Designing an antibody Fv against a FaeA-like protein

The target, a FaeA-like family protein from Enterobacteriaceae: MKPGIDELMREYLENQKKHFGKTLFSTREIADAVGLTIYQVRGYLEMLQSSGVVEKVNSGRGRAGQWTLL

The starting Fv: VH: QVQLQQSGPRLVRPSQTLSLTCAISGDSISREGAIWSWIRQSPSRGLEWLGRTTYDRKFYNDYAVSVKSRITVNPDTSRNQFTLQLNSVTPEDTALYYCARSVFLDVAVSENDGHYWGQGTLVTVSS VL: QSALTQPASVSGSPGQSITISCTGTSSQVGFMNRVNWYQQHPDKAPKVLLYEVSNRDSGVSSRFSGSKSGNTASLTISGLQAEDQADYHCSSIDMNSNTVFGGGTKLTVL

Here is the predicted structure of the unmutated complex.
Amino acid sequence: MKPGIDELMREYLENQKKHFGKTLFSTREIADAVGLTIYQVRGYLEMLQSSGVVEKVNSGRGRAGQWTLL
Amino acid sequence: QVQLQQSGPRLVRPSQTLSLTCAISGDSISREGAIWSWIRQSPSRGLEWLGRTTYDRKFYNDYAVSVKSRITVNPDTSRNQFTLQLNSVTPEDTALYYCARSVFLDVAVSENDGHYWGQGTLVTVSS
Amino acid sequence: QSALTQPASVSGSPGQSITISCTGTSSQVGFMNRVNWYQQHPDKAPKVLLYEVSNRDSGVSSRFSGSKSGNTASLTISGLQAEDQADYHCSSIDMNSNTVFGGGTKLTVL
């Protein structure tokens, strides 16, 4: 886990909320925004979830992963 | 149905390169949501992950720390296969080698998406 | 090598439920939801039962279920049957994208 990536993602999410009212994000769109793969970003998002920053709001077979900013 | 067919030599001499191939049928190596891995199993170490290649607009590789200096995993889209190269082998690399496909839930996963393992290839490293 | 801890063996009688534990660190298990469970019969490749903690792989019986609490993931097999006698492994993908396996658990059905 590289330092600073979780903060970059947090800043992106907060800016989207502040400027556009957006609080629901797919793993894909977060990955695209920060220039990482969806596989890399998933790990950082799980760390943020354990810290109460985001919550995964859809899971299971046949569904793209989505996260809400808390 | 997805199948993983392994091939490669079963005896390799110390200091040589171990090369194995995993041919994929029933799905594409470029399938979003799929992860292609090499794992080995021995009585002394149990199951041990060696590395993976995943496709997200291009291929990305991850390697286990224990073998990172010696391993390469090569995807080949034209042949729909991926290979393991493990350089400078020793008798401690003797193991049953598997290739495997895993799914990743952050991508929408269809009914044909599942986990599959190859049949295994026992590789002996001996002079 | 393996960093996840599993009991070496577990036993149960037909019809009972049993649970196999898989314990790691926070960076391996506690913070992550990427634990998988595998069944391996003698001389065969492992077969995935559950992935990402609780999701059953295609064709896997609902008798197999998974959960996680803190740094411990659990596989529960209900309605134990003779064909459940096998080795069971866990794995997790940690915060650094490394996959780590447990040492395996031999299940005996009495």

Binder residues are marked HC (heavy chain) or LC (light chain), and unmarked residues belong to the target. Numbering runs sequentially along each chain, without an antibody scheme. The site is largely helical. At the start, CDR-H1 and CDR-H2 meet Arg28, Asp32 and the stretch from Thr37 to Tyr39, while CDR-H3 reaches Arg42, Lys56 and the loop around Arg61. The light chain covers Met1, Gly43, Glu46, Met47 and Ser50. All structures and outcomes here are computed, and none comes from a binding measurement.

Step 1. With the starting design as the reference, what do HC V103I and HC L105S do together?

Result: The pair comes out ahead in the prediction and becomes the reference. In CDR-H3, HC Leu105 rests against Gly60, whereas the serine hydrogen bonds to Lys56. HC Ile103 grazes Arg61, where the valine has no lasting contact. A hydroxyl plausibly suits the nearby lysine better than a hydrocarbon does, though neither edit is tested alone.

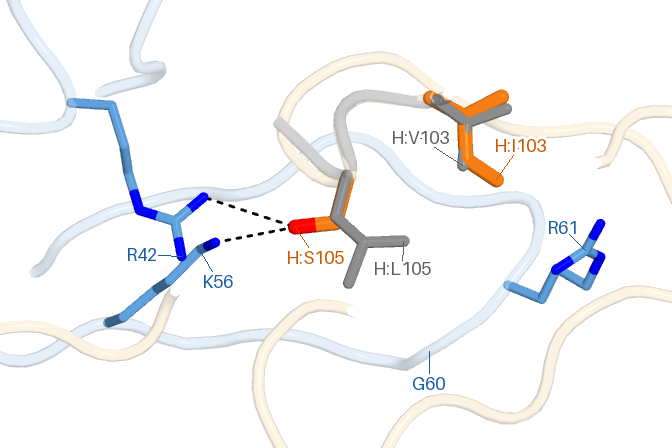
HC L105S and HC V103I, with old side chains in gray, new ones in orange, and target Arg42, Lys56, Gly60 and Arg61 in blue. The close-ups each come from a single predicted structure, whose polar contacts are dashed; the discussion ignores those that don't recur across predictions.

Step 2. How does HC A34I with LC M95I compare?

Result: Predicted affinity is lower, and the reference stays. HC position 34 only brushes Tyr39 with either side chain. In CDR-L3, LC Met95 lies against Met1 and Met47, while the isoleucine meets Gly43 and Met47. Hydrogen bonds from HC Val109 to Gly62 and from LC Asn33 to Glu46 also disappear. Branched isoleucine may fit less well than flexible methionine, but either edit could be responsible.

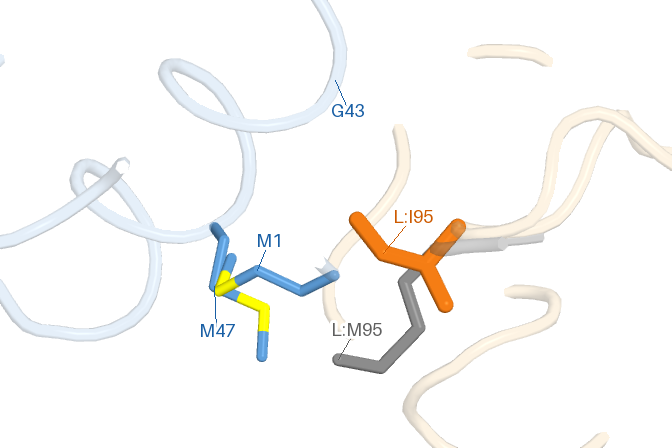
LC M95I with target Met1, Gly43 and Met47.

Step 3. What follows from LC S97L in CDR-L3?

Result: The edit is predicted to weaken binding and is dropped. The serine has no steady partner, and the leucine settles against Gln40, Gly43 and Tyr44. Across the interface, however, HC Ser105 loses its hydrogen bond to Lys56 and HC Val109 its backbone bond to Gly62. The added packing seems to come at the expense of CDR-H3.

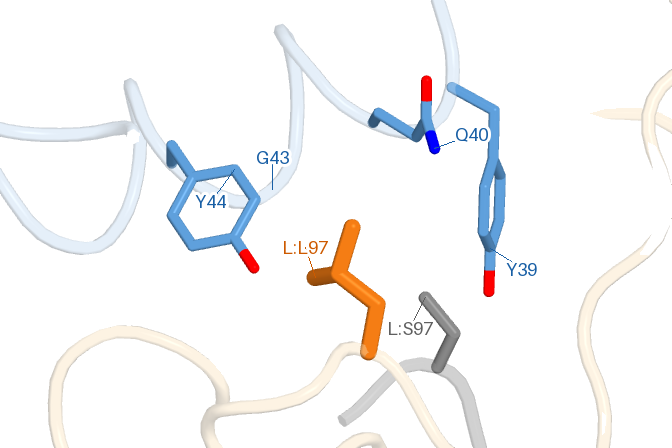
LC S97L beside target Tyr39, Gln40, Gly43 and Tyr44.

Step 4. What happens with HC D113E and LC R34Y?

Result: This variant falls behind the reference in the prediction. HC Asp113 in CDR-H3 hydrogen bonds to Arg61 through its backbone, and the glutamate holds no contact. In CDR-L1, LC Tyr34 replaces the arginine's faint contacts with packing on Tyr39 and Arg42 and a hydrogen bond to the Tyr39 backbone. The binder shifts, separating HC Glu32 from Arg28 and costing HC Asp56 its hold on Thr37 and Ile38, which may outweigh the gain.

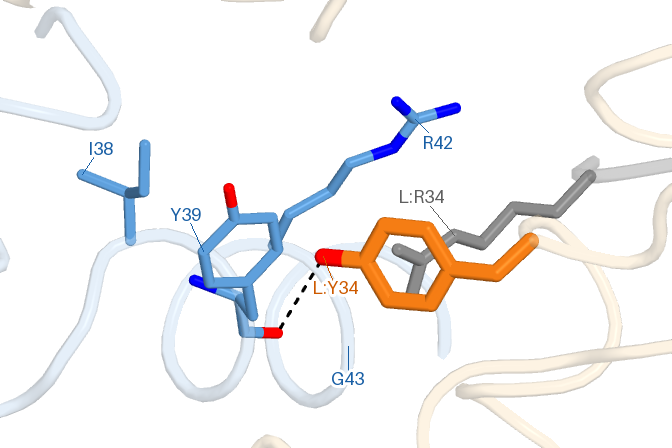
LC R34Y with target Ile38, Tyr39, Arg42 and Gly43.

Step 5. How do HC D56A and LC R34W fare?

Result: Predicted affinity is far lower, and neither edit is kept. HC Asp56 in CDR-H2 forms a salt bridge with Arg28, sits against Thr37 and hydrogen bonds to the Ile38 backbone. Alanine lacks the carboxylate for those polar contacts, and tryptophan adds bulk at LC position 34. The variant cannot be placed reliably, so both explanations are inferences from the reference.

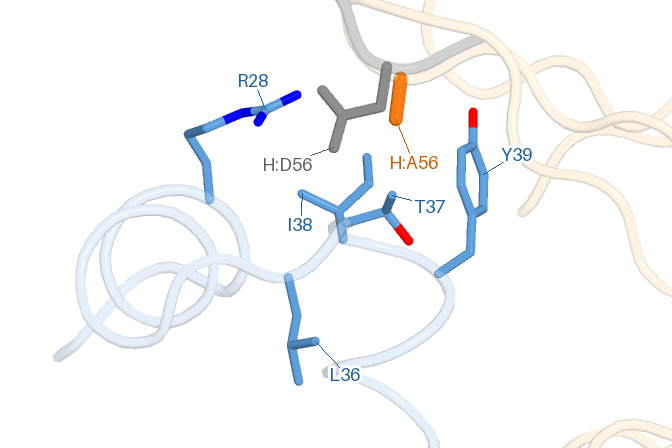
HC D56A overlaid on the reference pose, with target Arg28, Thr37 and Ile38.

Step 6. What is the effect of HC R57N with LC R56Q?

Result: The pair is predicted to weaken binding greatly and is discarded. HC Arg57 lies near the like charge of Arg28 but forms a salt bridge with Asp32, while LC Arg56 in CDR-L2 only skims Arg61. Losing the bridge to a shorter, neutral asparagine is a plausible cause, although there is no dependable model of the variant to check.

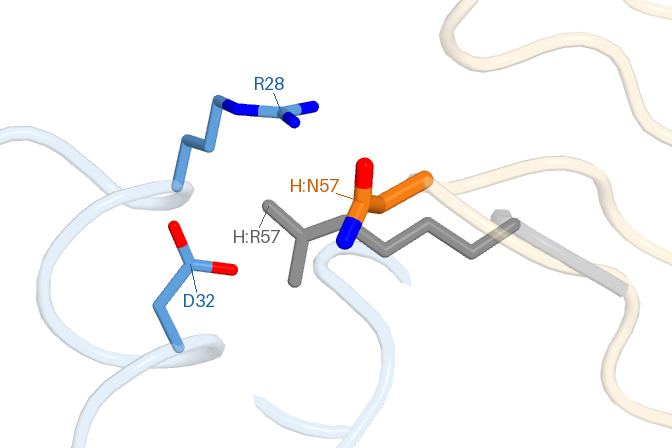
HC R57N near target Arg28 and Asp32.

Step 7. Where does the combination of HC R57Y, HC V109Y and LC S97L land?

Result: It comes out behind in the prediction, leaving the reference unchanged. HC Tyr57 leans on Arg28 but gives up the Asp32 salt bridge, and HC Tyr109 exchanges a backbone bond to Gly62 for packing. LC Leu97 again covers Gln40, Gly43 and Tyr44. As in step 3, CDR-H3 loses hydrogen bonds, here including those to Lys56 and Thr27, but no edit can be singled out.

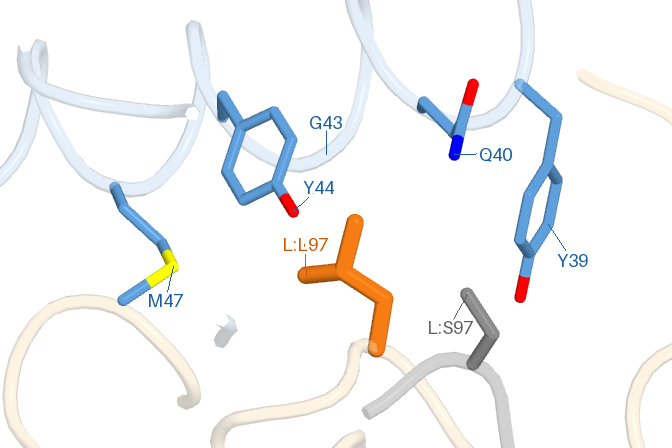
LC S97L among target Tyr39, Gln40, Gly43, Tyr44 and Met47.

Step 8. What does LC N33V do in CDR-L1?

Result: It lowers predicted affinity and is not carried forward. LC Asn33 hydrogen bonds to Glu46, whereas valine merely rests against it. LC Arg34 gains a salt bridge to Glu46, but neighbouring light chain packing on Met1, Glu46 and Met47 is lost. A polar side chain appears to suit this spot beside a carboxylate.

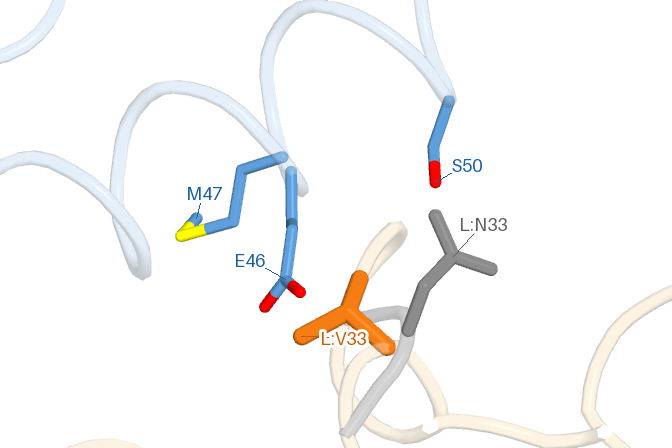
LC N33V with target Glu46, Met47 and Ser50, the earlier binder overlaid on the new pose.

Step 9. How does HC D113M perform alone?

Result: The methionine trails the reference in the prediction. It finds no stable partner, and the backbone hydrogen bonds from HC Asp113 and HC Ser110 to Arg61 vanish, along with the bond from HC Ser105 to Lys56. Aspartate may help shape CDR-H3 against this positively charged region.

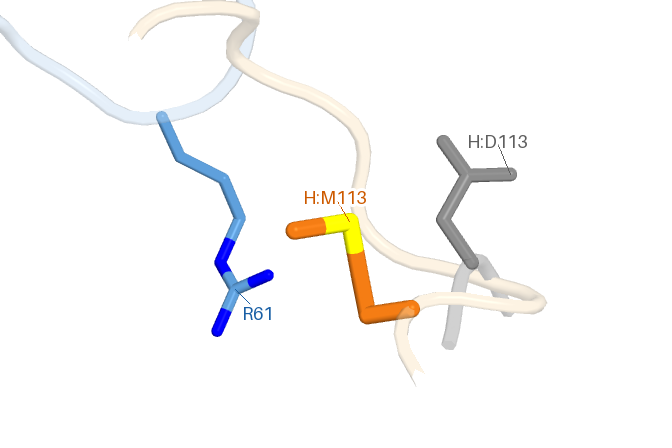
HC D113M and target Arg61.

Step 10. What about HC Y60A together with HC D113Y?

Result: Predicted affinity is about level, so the reference stands. Alanine removes the packing of HC Tyr60 on Thr37. HC Tyr113 lies against Arg61 in place of the backbone hydrogen bond. Aromatic rings often pair well with arginine, so tyrosine may compensate where methionine does not, though the edits could also offset each other.

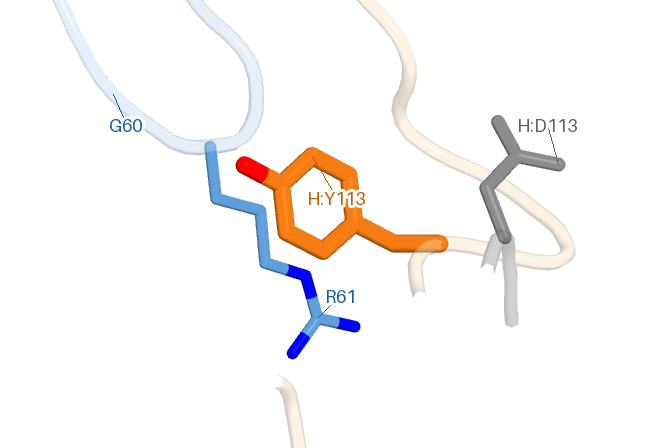
HC D113Y beside target Gly60 and Arg61.

Step 11. What comes of HC V107Y in CDR-H3?

Result: This edit comes out far behind in the prediction and is dropped. HC Val107 makes only glancing contact with Ile38 and Ala64, yet that need not mean there is room to spare. A tyrosine ring may be too large here, although the variant yields no trustworthy pose to show a clash.

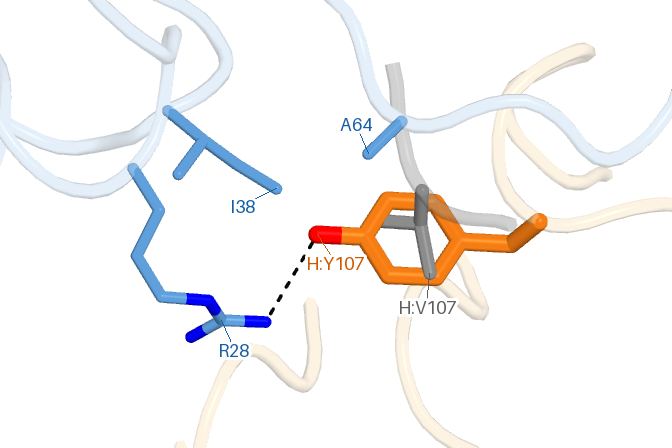
HC V107Y with target Arg28, Ile38 and Ala64.

Step 12. How do HC D113P and LC E52M affect the design?

Result: They are predicted to weaken binding sharply, and the reference remains. Methionine cannot reproduce the salt bridge between LC Glu52 in CDR-L2 and Arg42. Proline restricts the backbone where HC Asp113 bonds to Arg61. Either could matter, and the variant's placement is too uncertain to say more.

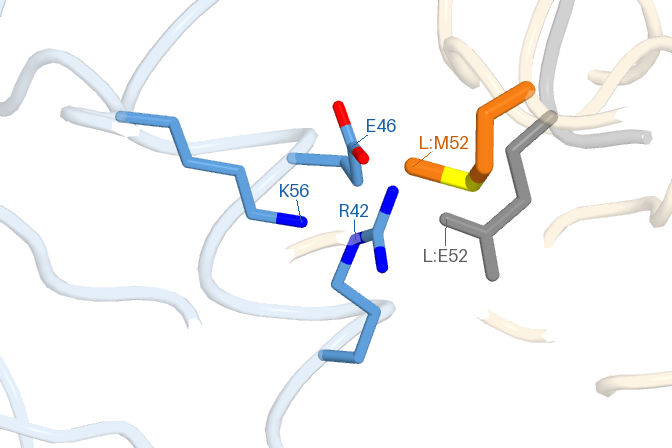
LC E52M overlaid on the reference pose, with target Arg42, Glu46 and Lys56.

Step 13. What does HC F104N do in CDR-H3?

Result: Predicted affinity is higher, and this variant becomes the reference. HC Phe104 presses against Ile38, Tyr39 and Arg42, while asparagine only brushes Tyr39 and Arg42. These thinner contacts do not explain the gain. The smaller residue may let the loop settle, since HC Ser105 in the new reference hydrogen bonds to Arg42 and the Gly65 backbone as well as Lys56.

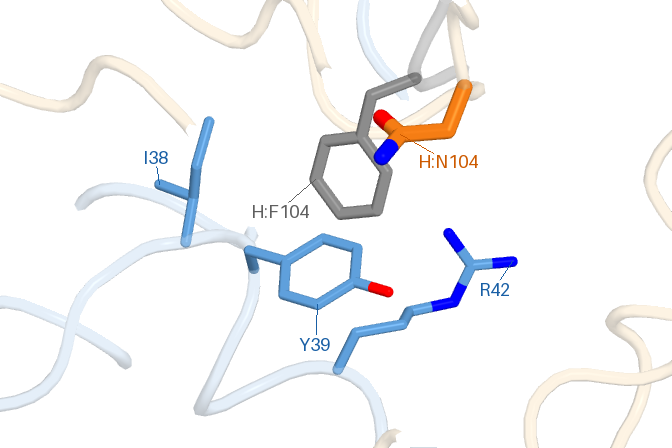
HC F104N with target Ile38, Tyr39 and Arg42.

Step 14. How does a variant with HC I35M, HC S105N and HC V107I compare?

Result: It lands far behind in the prediction and is set aside. The edits alter HC Ile35, which rests on Tyr39, replace the hydrogen bonding HC Ser105, and enlarge HC Val107. Crowding in CDR-H3 would agree with step 11, but with simultaneous edits and no reliable structure, the cause stays open.

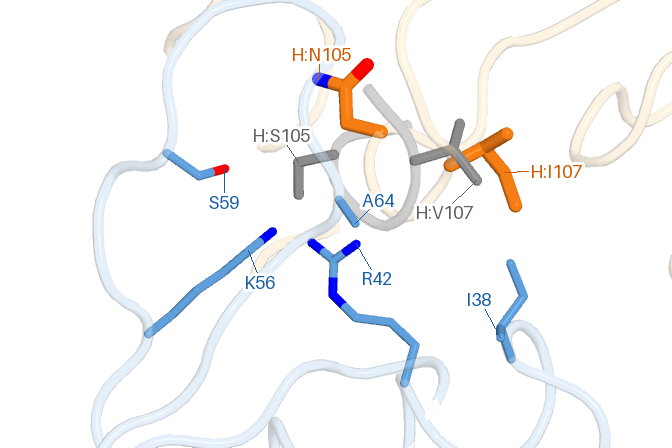
HC S105N and HC V107I near target Ile38, Arg42, Lys56 and Ala64.

Step 15. What happens with HC T54Y, HC V107S and HC V109Y?

Result: Together they are predicted to strengthen binding, and all enter the reference. In CDR-H2, HC Tyr54 keeps the threonine's contact with Tyr39 and adds packing and a hydrogen bond to Thr37. HC Ser107 touches the target as lightly as valine does, and HC Tyr109 loses the backbone bond to Gly62. The Gly65 bond passes from HC Ser105 to HC Asp106, and HC Ser105 releases Lys56. The longer reach of HC Tyr54 is an appealing explanation, but no variant isolates it.

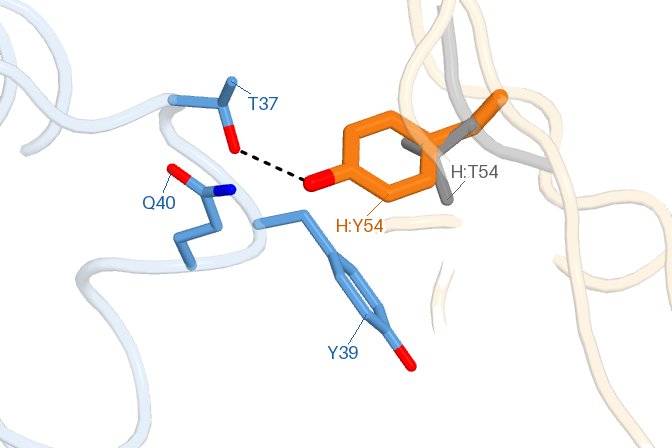
HC T54Y beside target Thr37, Tyr39 and Gln40.

Step 16. What is the effect of HC R57Y with HC N104F?

Result: Predicted affinity is lower, so neither edit is retained. HC Tyr57 makes a hydrogen bond to Asp32 in place of the salt bridge. HC Phe104 regains its packing on Ile38 and Arg42 alongside Tyr39, but HC Arg52 loses Tyr39 and HC Ser105 loses its bond to Arg42. This fits step 13, suggesting that the ring displaces useful neighbours, although HC R57Y may contribute.

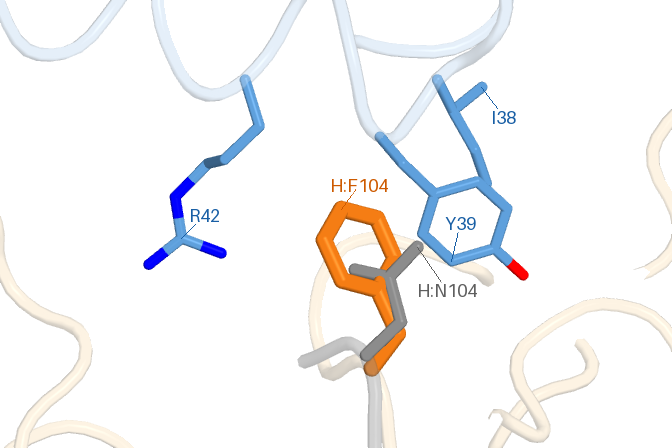
HC N104F with target Ile38, Tyr39 and Arg42.

The best design is that of step 15, carrying HC T54Y, V103I, F104N, L105S, V107S and V109Y with an unchanged light chain. It comes out far ahead of the start in the prediction, and its modelled interface is moderately confident.

Its sequence: VH: QVQLQQSGPRLVRPSQTLSLTCAISGDSISREGAIWSWIRQSPSRGLEWLGRTYYDRKFYNDYAVSVKSRITVNPDTSRNQFTLQLNSVTPEDTALYYCARSINSDSAYSENDGHYWGQGTLVTVSS VL: QSALTQPASVSGSPGQSITISCTGTSSQVGFMNRVNWYQQHPDKAPKVLLYEVSNRDSGVSSRFSGSKSGNTASLTISGLQAEDQADYHCSSIDMNSNTVFGGGTKLTVL

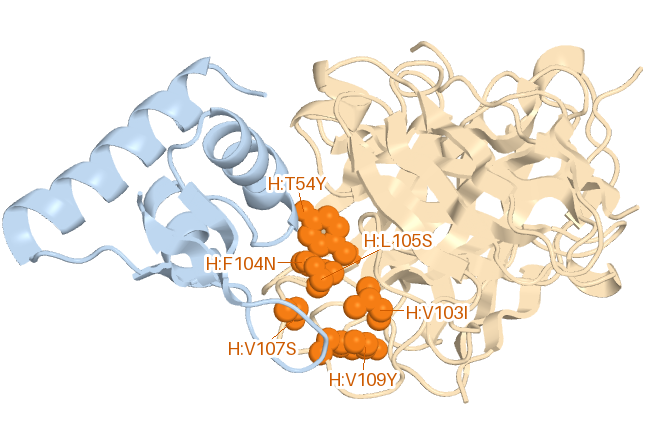
The whole final complex, with the target in pale blue, the binder in pale orange and side chains that differ from the start as orange spheres.

Against this target, the predictions favor keeping complementary charges: HC Glu32 and HC Asp56 at Arg28, HC Arg57 at Asp32, HC Asp106 at Arg42 and Lys56, LC Glu52 at Arg42, and HC Asp113 at Arg61. Most of these are supported by modelled contacts or combined edits rather than isolated tests. Around Thr37 and Tyr39, the favored design offers HC Ile35, HC Arg52 and a tyrosine at HC position 54. Hydrophobic LC Phe31, LC Met32 and LC Met95 cover Met47, with polar LC Asn33 beside Glu46.

In CDR-H3, the predictions favor small polar side chains at HC positions 104, 105 and 107, with the clearest evidence at 104. They disfavor bulk at HC position 107, leucine at LC position 97, and combinations that remove salt bridges or put an aromatic ring at LC position 34. Extra packing tends not to pay when it disturbs polar contacts elsewhere.